# Nanobody mutations against an NlpC/P60 protein

A loop tryptophan, with proline, valine and leucine side chains nearby, marks the site studied on an NlpC/P60 domain-containing protein from Gemmatimonadota. The binder was a 113-residue nanobody. Every structure and binding outcome here was computed, and none was measured.

Target: MWGGTQDNGFDCSGLIQYAYGQHGIRLPRMSRDQAHAGAEVTPVADALRPGDILLFSARPGAGVTHVGLYVGELKFIHSSNRGVKLSRLDPADPEGAYWLDRWVGARRVIP

Starting nanobody: DVQLVESGGGLVQPGGSLRLSCAASESSYFRSIMAWYRQGPGEQRELVAVINSGDRTHYADSVKGRFTISRDNAKNMVYLLMSNLRPEDTAVYYCNRFGLPPWGQGTQVTVSS

The predicted pose of the binder on its target:
């Protein structure tokens, strides 16, 4: 079960919704709906800007199963089973390679 | 560790066509985002085309309508079909995941009369 209850933590799509809510932008609650928010961003590293929503898929054919918020410098924040975490899109980093293998798209809601 | 090998470049006249190929050592990499970049003489490497895991494509404005990125997951290949080639398309072409290092040797495309 992704995220579970929301008492003291955020799942990945809830984190995105909360962050954008702080800037007056309302986003859908579910990650699969966030996958269609805003404008499509070409999913390569040099096209990303801080605030872009990163879309991930756990396995081929699963659709979007996880989202993160790009914060610049090949870094993003997202929610894991252990809370909010900062991760990297760096292939030289083992965790970065894990997320790059699952990266399937990006969305930009703030032009 | 994935190795990406570009091929299919060559000398072609303006208006001509070429098909570039990209082979990978692991098939799982072709289910993700793949891109073609190019670097002309004295220029920075620039994005040409992207294909994502759902086969949605993106193109640089300079090549829209002339270039087509595609892949064949059964053959573990990504392609760039280039048509109506112009001298400004002269470059070394690279396939890559995400636009991040490391880069392969690329394949030279030269468009001249």

Residues are numbered sequentially along each chain, not by an antibody scheme. Each variant was built on, and compared with, the baseline, the best design up to that point. Mutations always refer to the nanobody.

## 1. R97K and L100F

In CDR3, R97 formed a salt bridge with target D101, and L100 lay against target A45, L74, P91 and L100. With both replaced, predicted affinity was far lower. No reliable pose emerged. Lysine's shorter reach or phenylalanine's bulk could have been responsible.

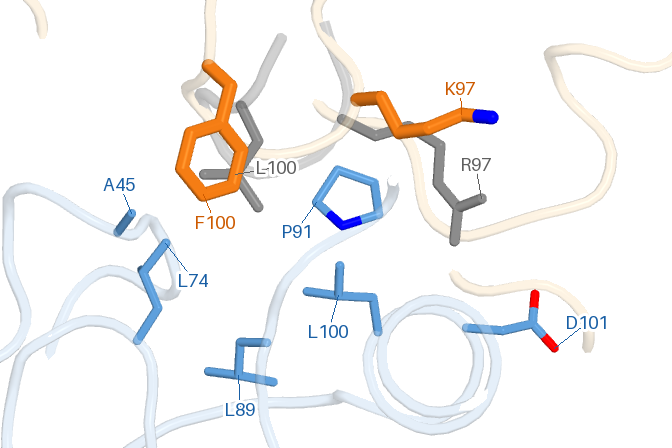
R97K and L100F near target A45, L74, P91 and D101, with old side chains gray, new ones orange and target residues blue. Dashes in these pictures mark polar contacts in a single prediction; a bond that most other predictions lack is treated as absent in the text.

## 2. R56Q

R56 in CDR2 rested on target E40 and formed a salt bridge with it. The glutamine variant underperformed in silico. Q56 held no lasting contact, and nanobody V50 lost target V44. A neutral amide probably could not replace the charge pairing.

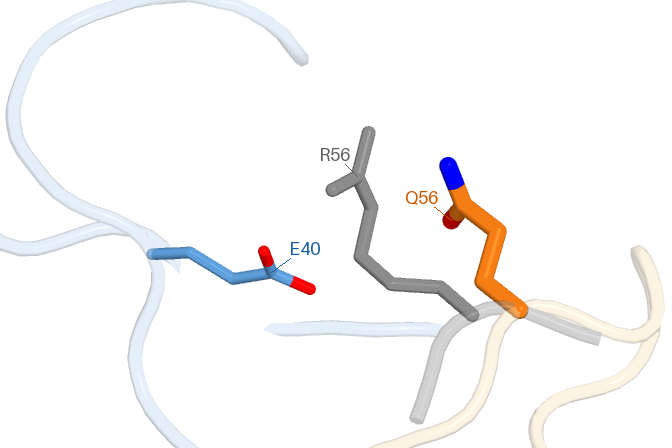
R56Q beside target E40.

## 3. A35M

A35 in CDR1 only grazed target V44. Computed binding went down sharply with methionine. The complex could not be placed with confidence, suggesting too little room for a long side chain.

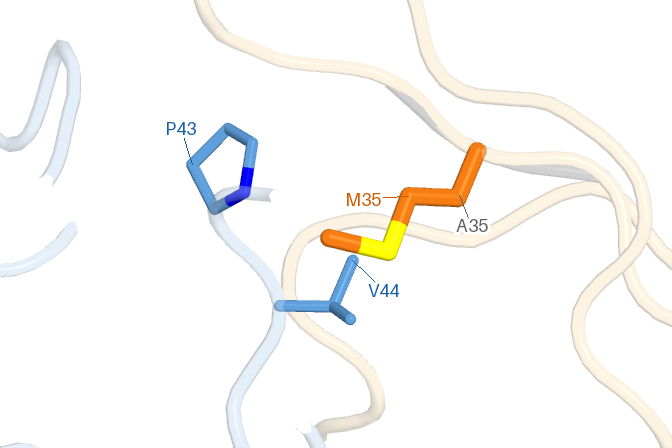
A35M, laid onto the earlier design's pose, beside target P43 and V44.

## 4. Y29R

Y29 in CDR1 made marginal contact with target D101. The predicted effect of arginine was positive, and Y29R entered the baseline. R29 had no persistent partner on the target, so the contacts did not explain the gain.

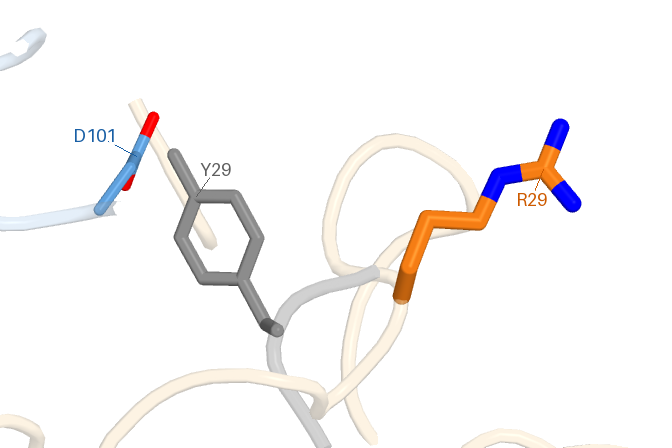
Y29R near target D101.

## 5. V50A and F98K

V50 in CDR2 covered target T42, P43 and V44. F98 in CDR3 lay on target L100 and W103, and its backbone hydrogen-bonded to that of target A45. The double mutant was less likely to bind, by the model. K98 kept the A45 bond and W103 contact and added bonds to the backbone of target L100 and W103, but A50 merely brushed T42. Lost nonpolar packing at position 50 was a plausible cause, though it was not isolated.

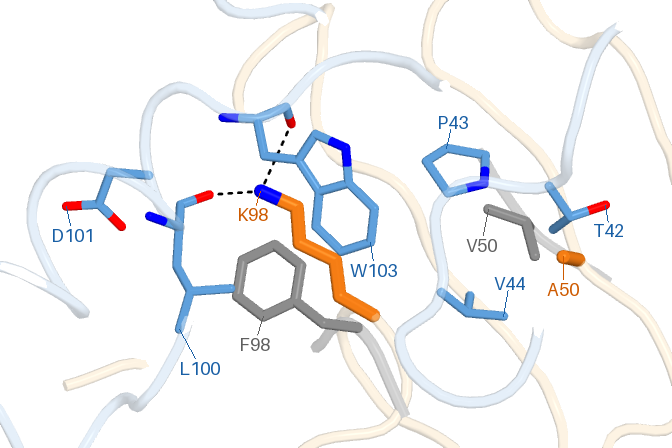
V50A and F98K with target T42, P43, V44, L100 and W103.

## 6. F98Y and L100F

These mutations enlarged two CDR3 residues: F98, on target L100 and W103, and L100, on target A45, L74, P91 and L100. Predicted affinity was lower. Y98 kept its backbone bond but traded W103 for P91, F100 retained only L74 and P91, and nanobody R56 stopped packing against target E40. The larger side chains may have fitted this nonpolar patch poorly together.

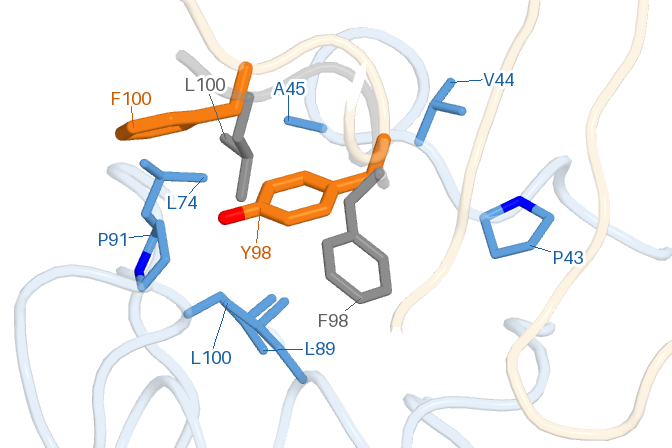
F98Y and L100F among target A45, L74, P91 and L100.

## 7. N52T

N52 in CDR2 hydrogen-bonded to the backbone of target V104. Threonine left computed binding about level, and the baseline stood. T52 leaned on target P43 instead, while nanobody R56 lost its packing on E40. The new contact may have offset these losses.

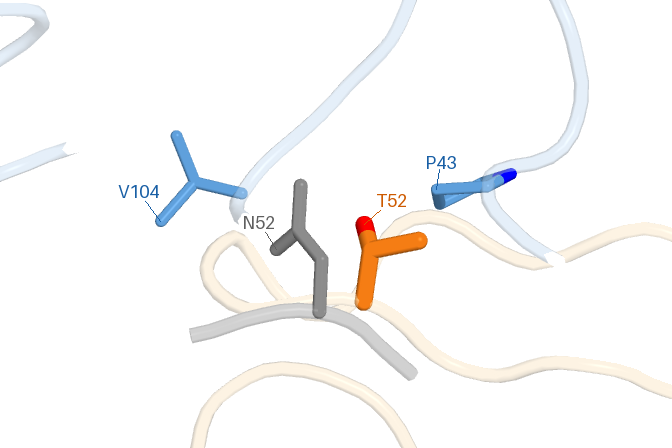
N52T between target P43 and V104.

## 8. R31P and F98L

R31 in CDR1 skimmed target P60, and F98 lay on target L100 and W103. The variant performed much like the baseline in silico and was not kept. Nanobody P31 grazed target D101, while L98 preserved the contacts of F98 and added P91. Nanobody S32 gained a bond to the W103 backbone, and N52 packed against V104. These extra contacts brought no evident benefit.

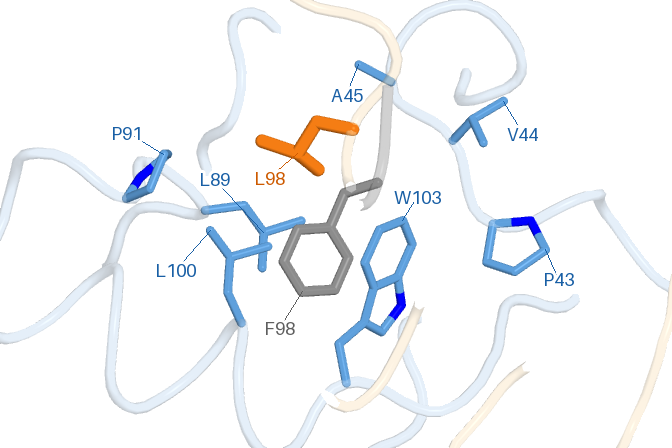
F98L with target A45, P91, L100 and W103.

## 9. F98N

Here F98 alone was replaced, removing its ring from target L100 and W103. The predicted effect was neutral, so phenylalanine stayed. N98 touched the same residues and kept the A45 bond, although nanobody L47 lost target V44 and V50 lost P43. This position apparently relied more on its backbone than on an aromatic side chain.

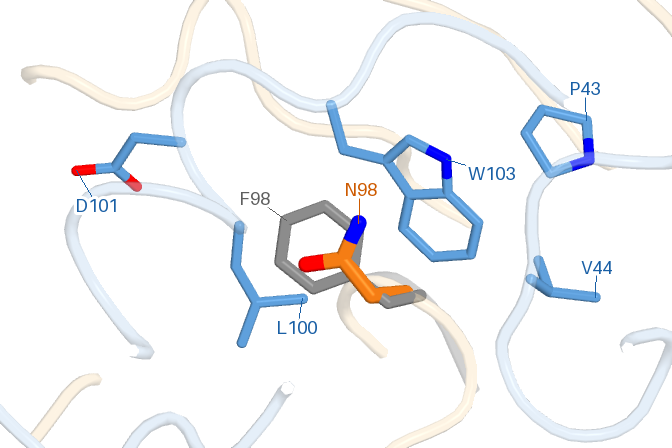
F98N beside target L100 and W103.

## 10. S53R and F98A

S53 in CDR2 scarcely reached target V104, while F98 still held A45, L100 and W103 of the target. This variant outperformed the baseline in silico and replaced it. R53 bonded to the backbone of target S57 and extended along R59, R102 and V104. A98 kept the A45 bond and W103 contact. Arginine's reach probably enlarged the interface, but the two contributions could not be separated.

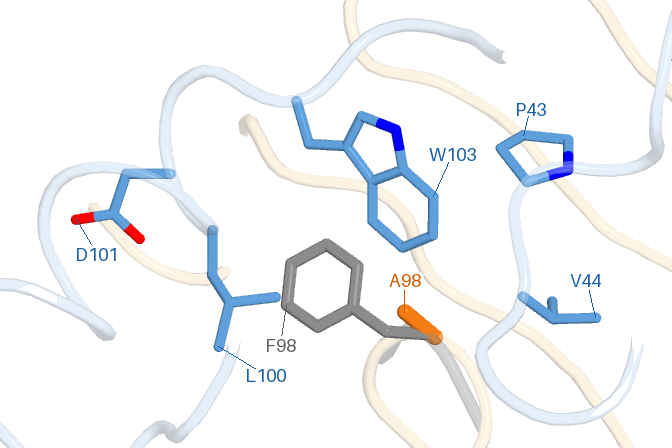
F98A near target L100, D101 and W103.

## 11. A35G and L100S

A35 sat just within reach of target V44, and nanobody L100 occupied the patch around target A45, L74 and P91. By the model, the smaller pair was far less likely to bind. No dependable pose was found. Serine may have left the nonpolar patch uncovered, or glycine may have loosened the nanobody's fold.

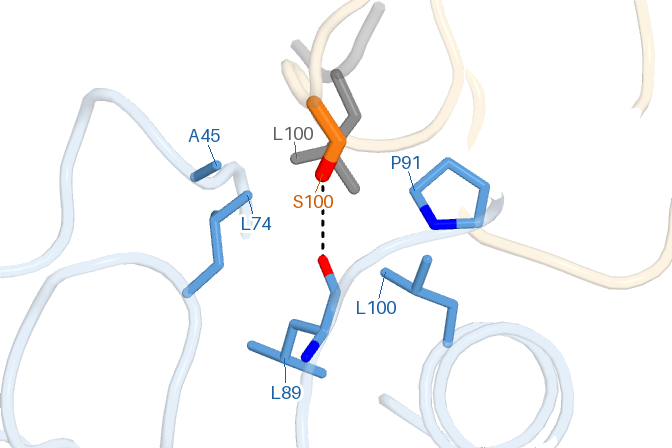
L100S facing target A45, L74, P91 and L100.

## 12. G54N and H58Y

In CDR2, G54 had no stable target contact, and H58 rested on target E40 and T42. Computed binding went up, and both mutations were carried forward. N54 bonded to the backbone of target G61. Y58 hydrogen-bonded to E40 and covered E40, T42 and P43. Nanobody R53 added a bond to the target A58 backbone and contact with D101, though it also neared the like charge of R102. The added hydrogen bonds may explain the gain, which could not be assigned to either mutation.

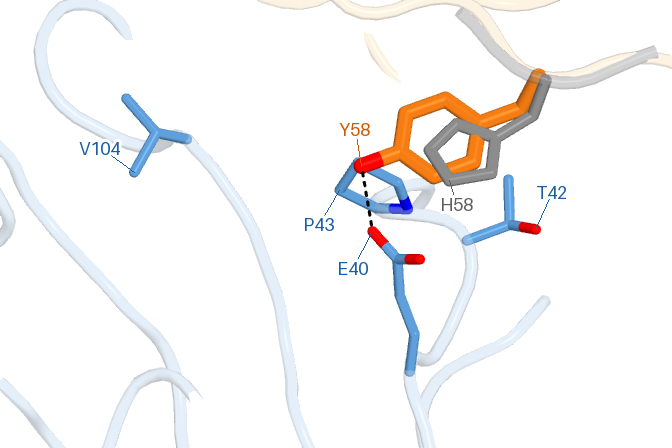
H58Y against target E40, T42 and P43.

## 13. R29N

R29 in CDR1 still lacked a consistent target contact. Predicted affinity was essentially unchanged with asparagine, and arginine remained. N29 grazed target D101, and nanobody R53 lost its bond to S57. A positive charge at position 29 therefore seemed unnecessary.

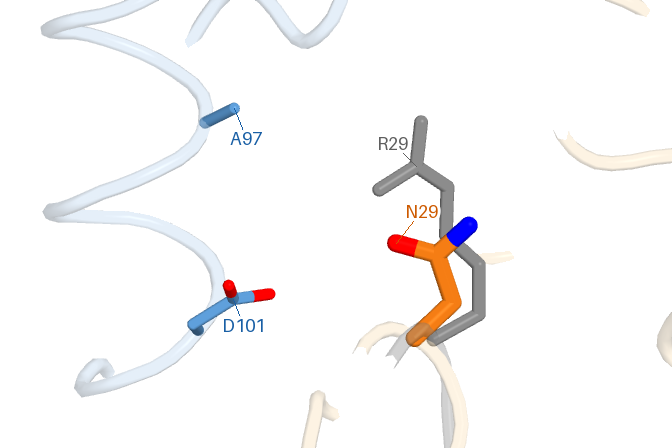
R29N near target A97 and D101.

## 14. G99P

G99 in CDR3 lightly touched target V44, A45 and D46. Proline had a negative predicted effect. P99 pressed against target A45 and L100, and nanobody I33 gained V104, but nanobody L100 lost A45. The rigid ring may have distorted the loop beside the backbone bond at position 98.

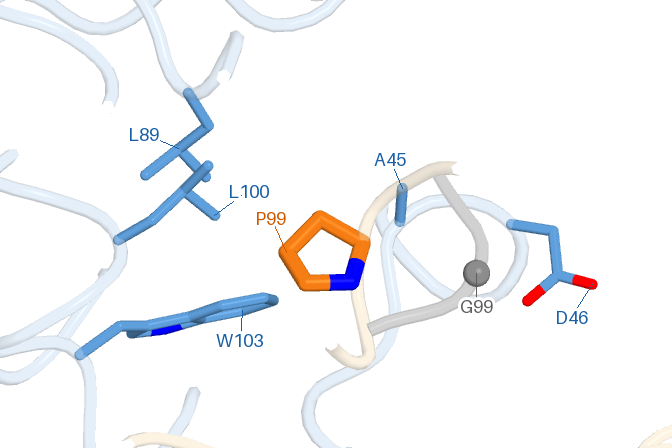
G99P with target A45, D46 and L100.

## 15. S32G

S32 in CDR1 lay at the margin of target L100 and D101. Glycine made no appreciable difference to computed binding and was not adopted. G32 kept the same faint contacts, nanobody N52 packed against target V104, and nanobody R97 bonded to the backbone of target A97. The serine hydroxyl appeared dispensable.

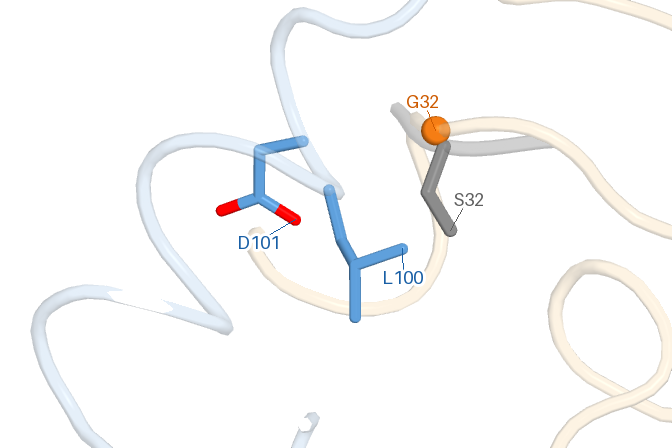
S32G near target L100 and D101.

## 16. S32I and P101A

S32 bordered target L100 and D101, and P101 in CDR3 just reached target P91. The variant was about as likely to bind as the baseline, by the model, and was set aside. I32 packed against D101, while A101 remained peripheral. Nanobody R31 gained target P60 and I33 gained V104, whereas R53 lost its A58 bond and moved away from R102's charge. These shifts may have cancelled out.

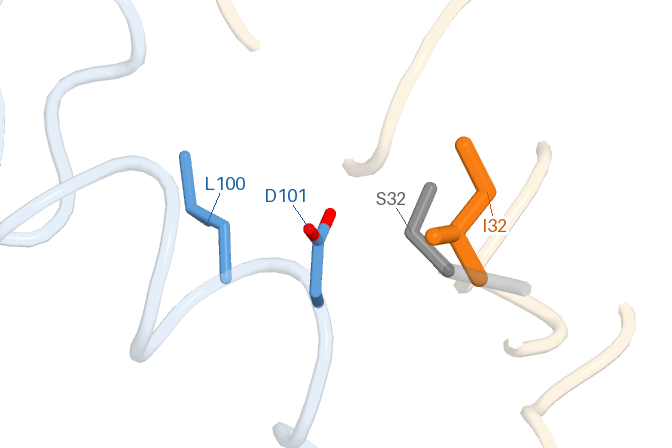
S32I beside target L100 and D101.

## 17. S28T and R97E

S28 in CDR1 had no regular target contact, and R97 by now only skirted target P91, L100 and D101. The pair matched the baseline in silico and was not retained. Neither new residue held a contact. Nanobody R29 formed a salt bridge with D101, and R53 again lost its A58 bond and its approach to R102. R97 seemed unnecessary in this background, perhaps because R29 could pair with the aspartate.

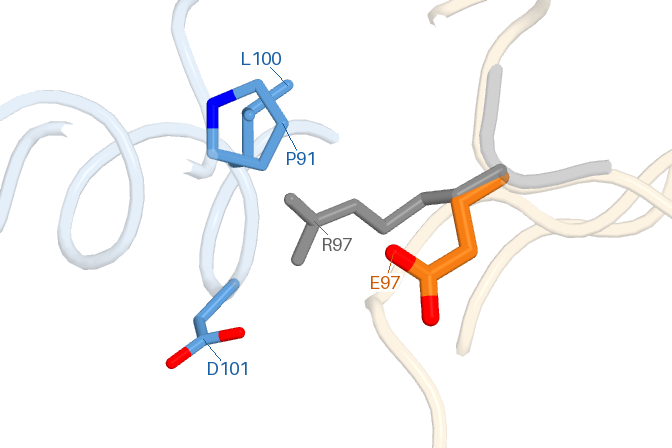
R97E near target P91, L100 and D101.

## The best design and the target's preferences

The best design was variant 12, carrying Y29R, S53R, G54N, H58Y and F98A. Its predicted affinity was far higher than that of the start, and its interface was modelled with confidence.

Final nanobody: DVQLVESGGGLVQPGGSLRLSCAASESSRFRSIMAWYRQGPGEQRELVAVINRNDRTYYADSVKGRFTISRDNAKNMVYLLMSNLRPEDTAVYYCNRAGLPPWGQGTQVTVSS

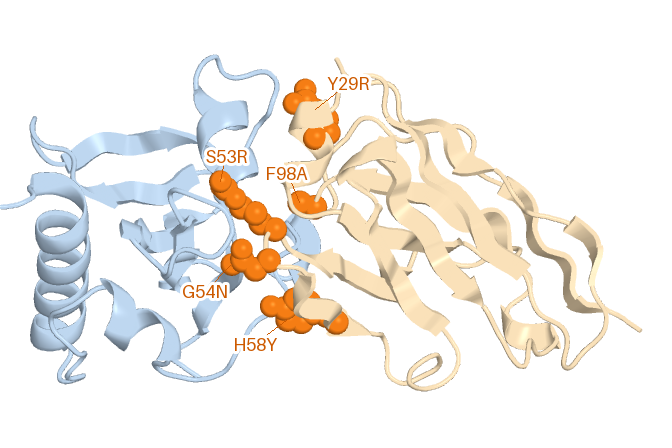
The final complex, with the target pale blue, the nanobody pale orange and side chains that differ from the start as orange spheres.

The predictions favored a CDR2 that combined polar and nonpolar contacts. Target E40 was best served by a positive residue at nanobody position 56, accompanied by Y58. The long R53 and the amides of N52 and N54 bonded to the target backbone at S57, A58, G61, D101 and V104. Nonpolar I33, L47 and V50 covered the target's T42–V44 stretch and W103, and framework Y37 hydrogen-bonded to target D46.

In CDR3, the predictions favored a backbone bond from position 98 to target A45, for which alanine sufficed, followed by a flexible glycine and a leucine against target A45, L74 and L100. Nanobody positions 29 and 32 tolerated several side chains, although arginine was preferred to tyrosine at 29.

The single mutations argued against methionine at 35, neutral glutamine at 56 and proline at 99. Every variant that replaced nanobody L100 or shrank V50 also had lower predicted affinity, although each carried a second mutation.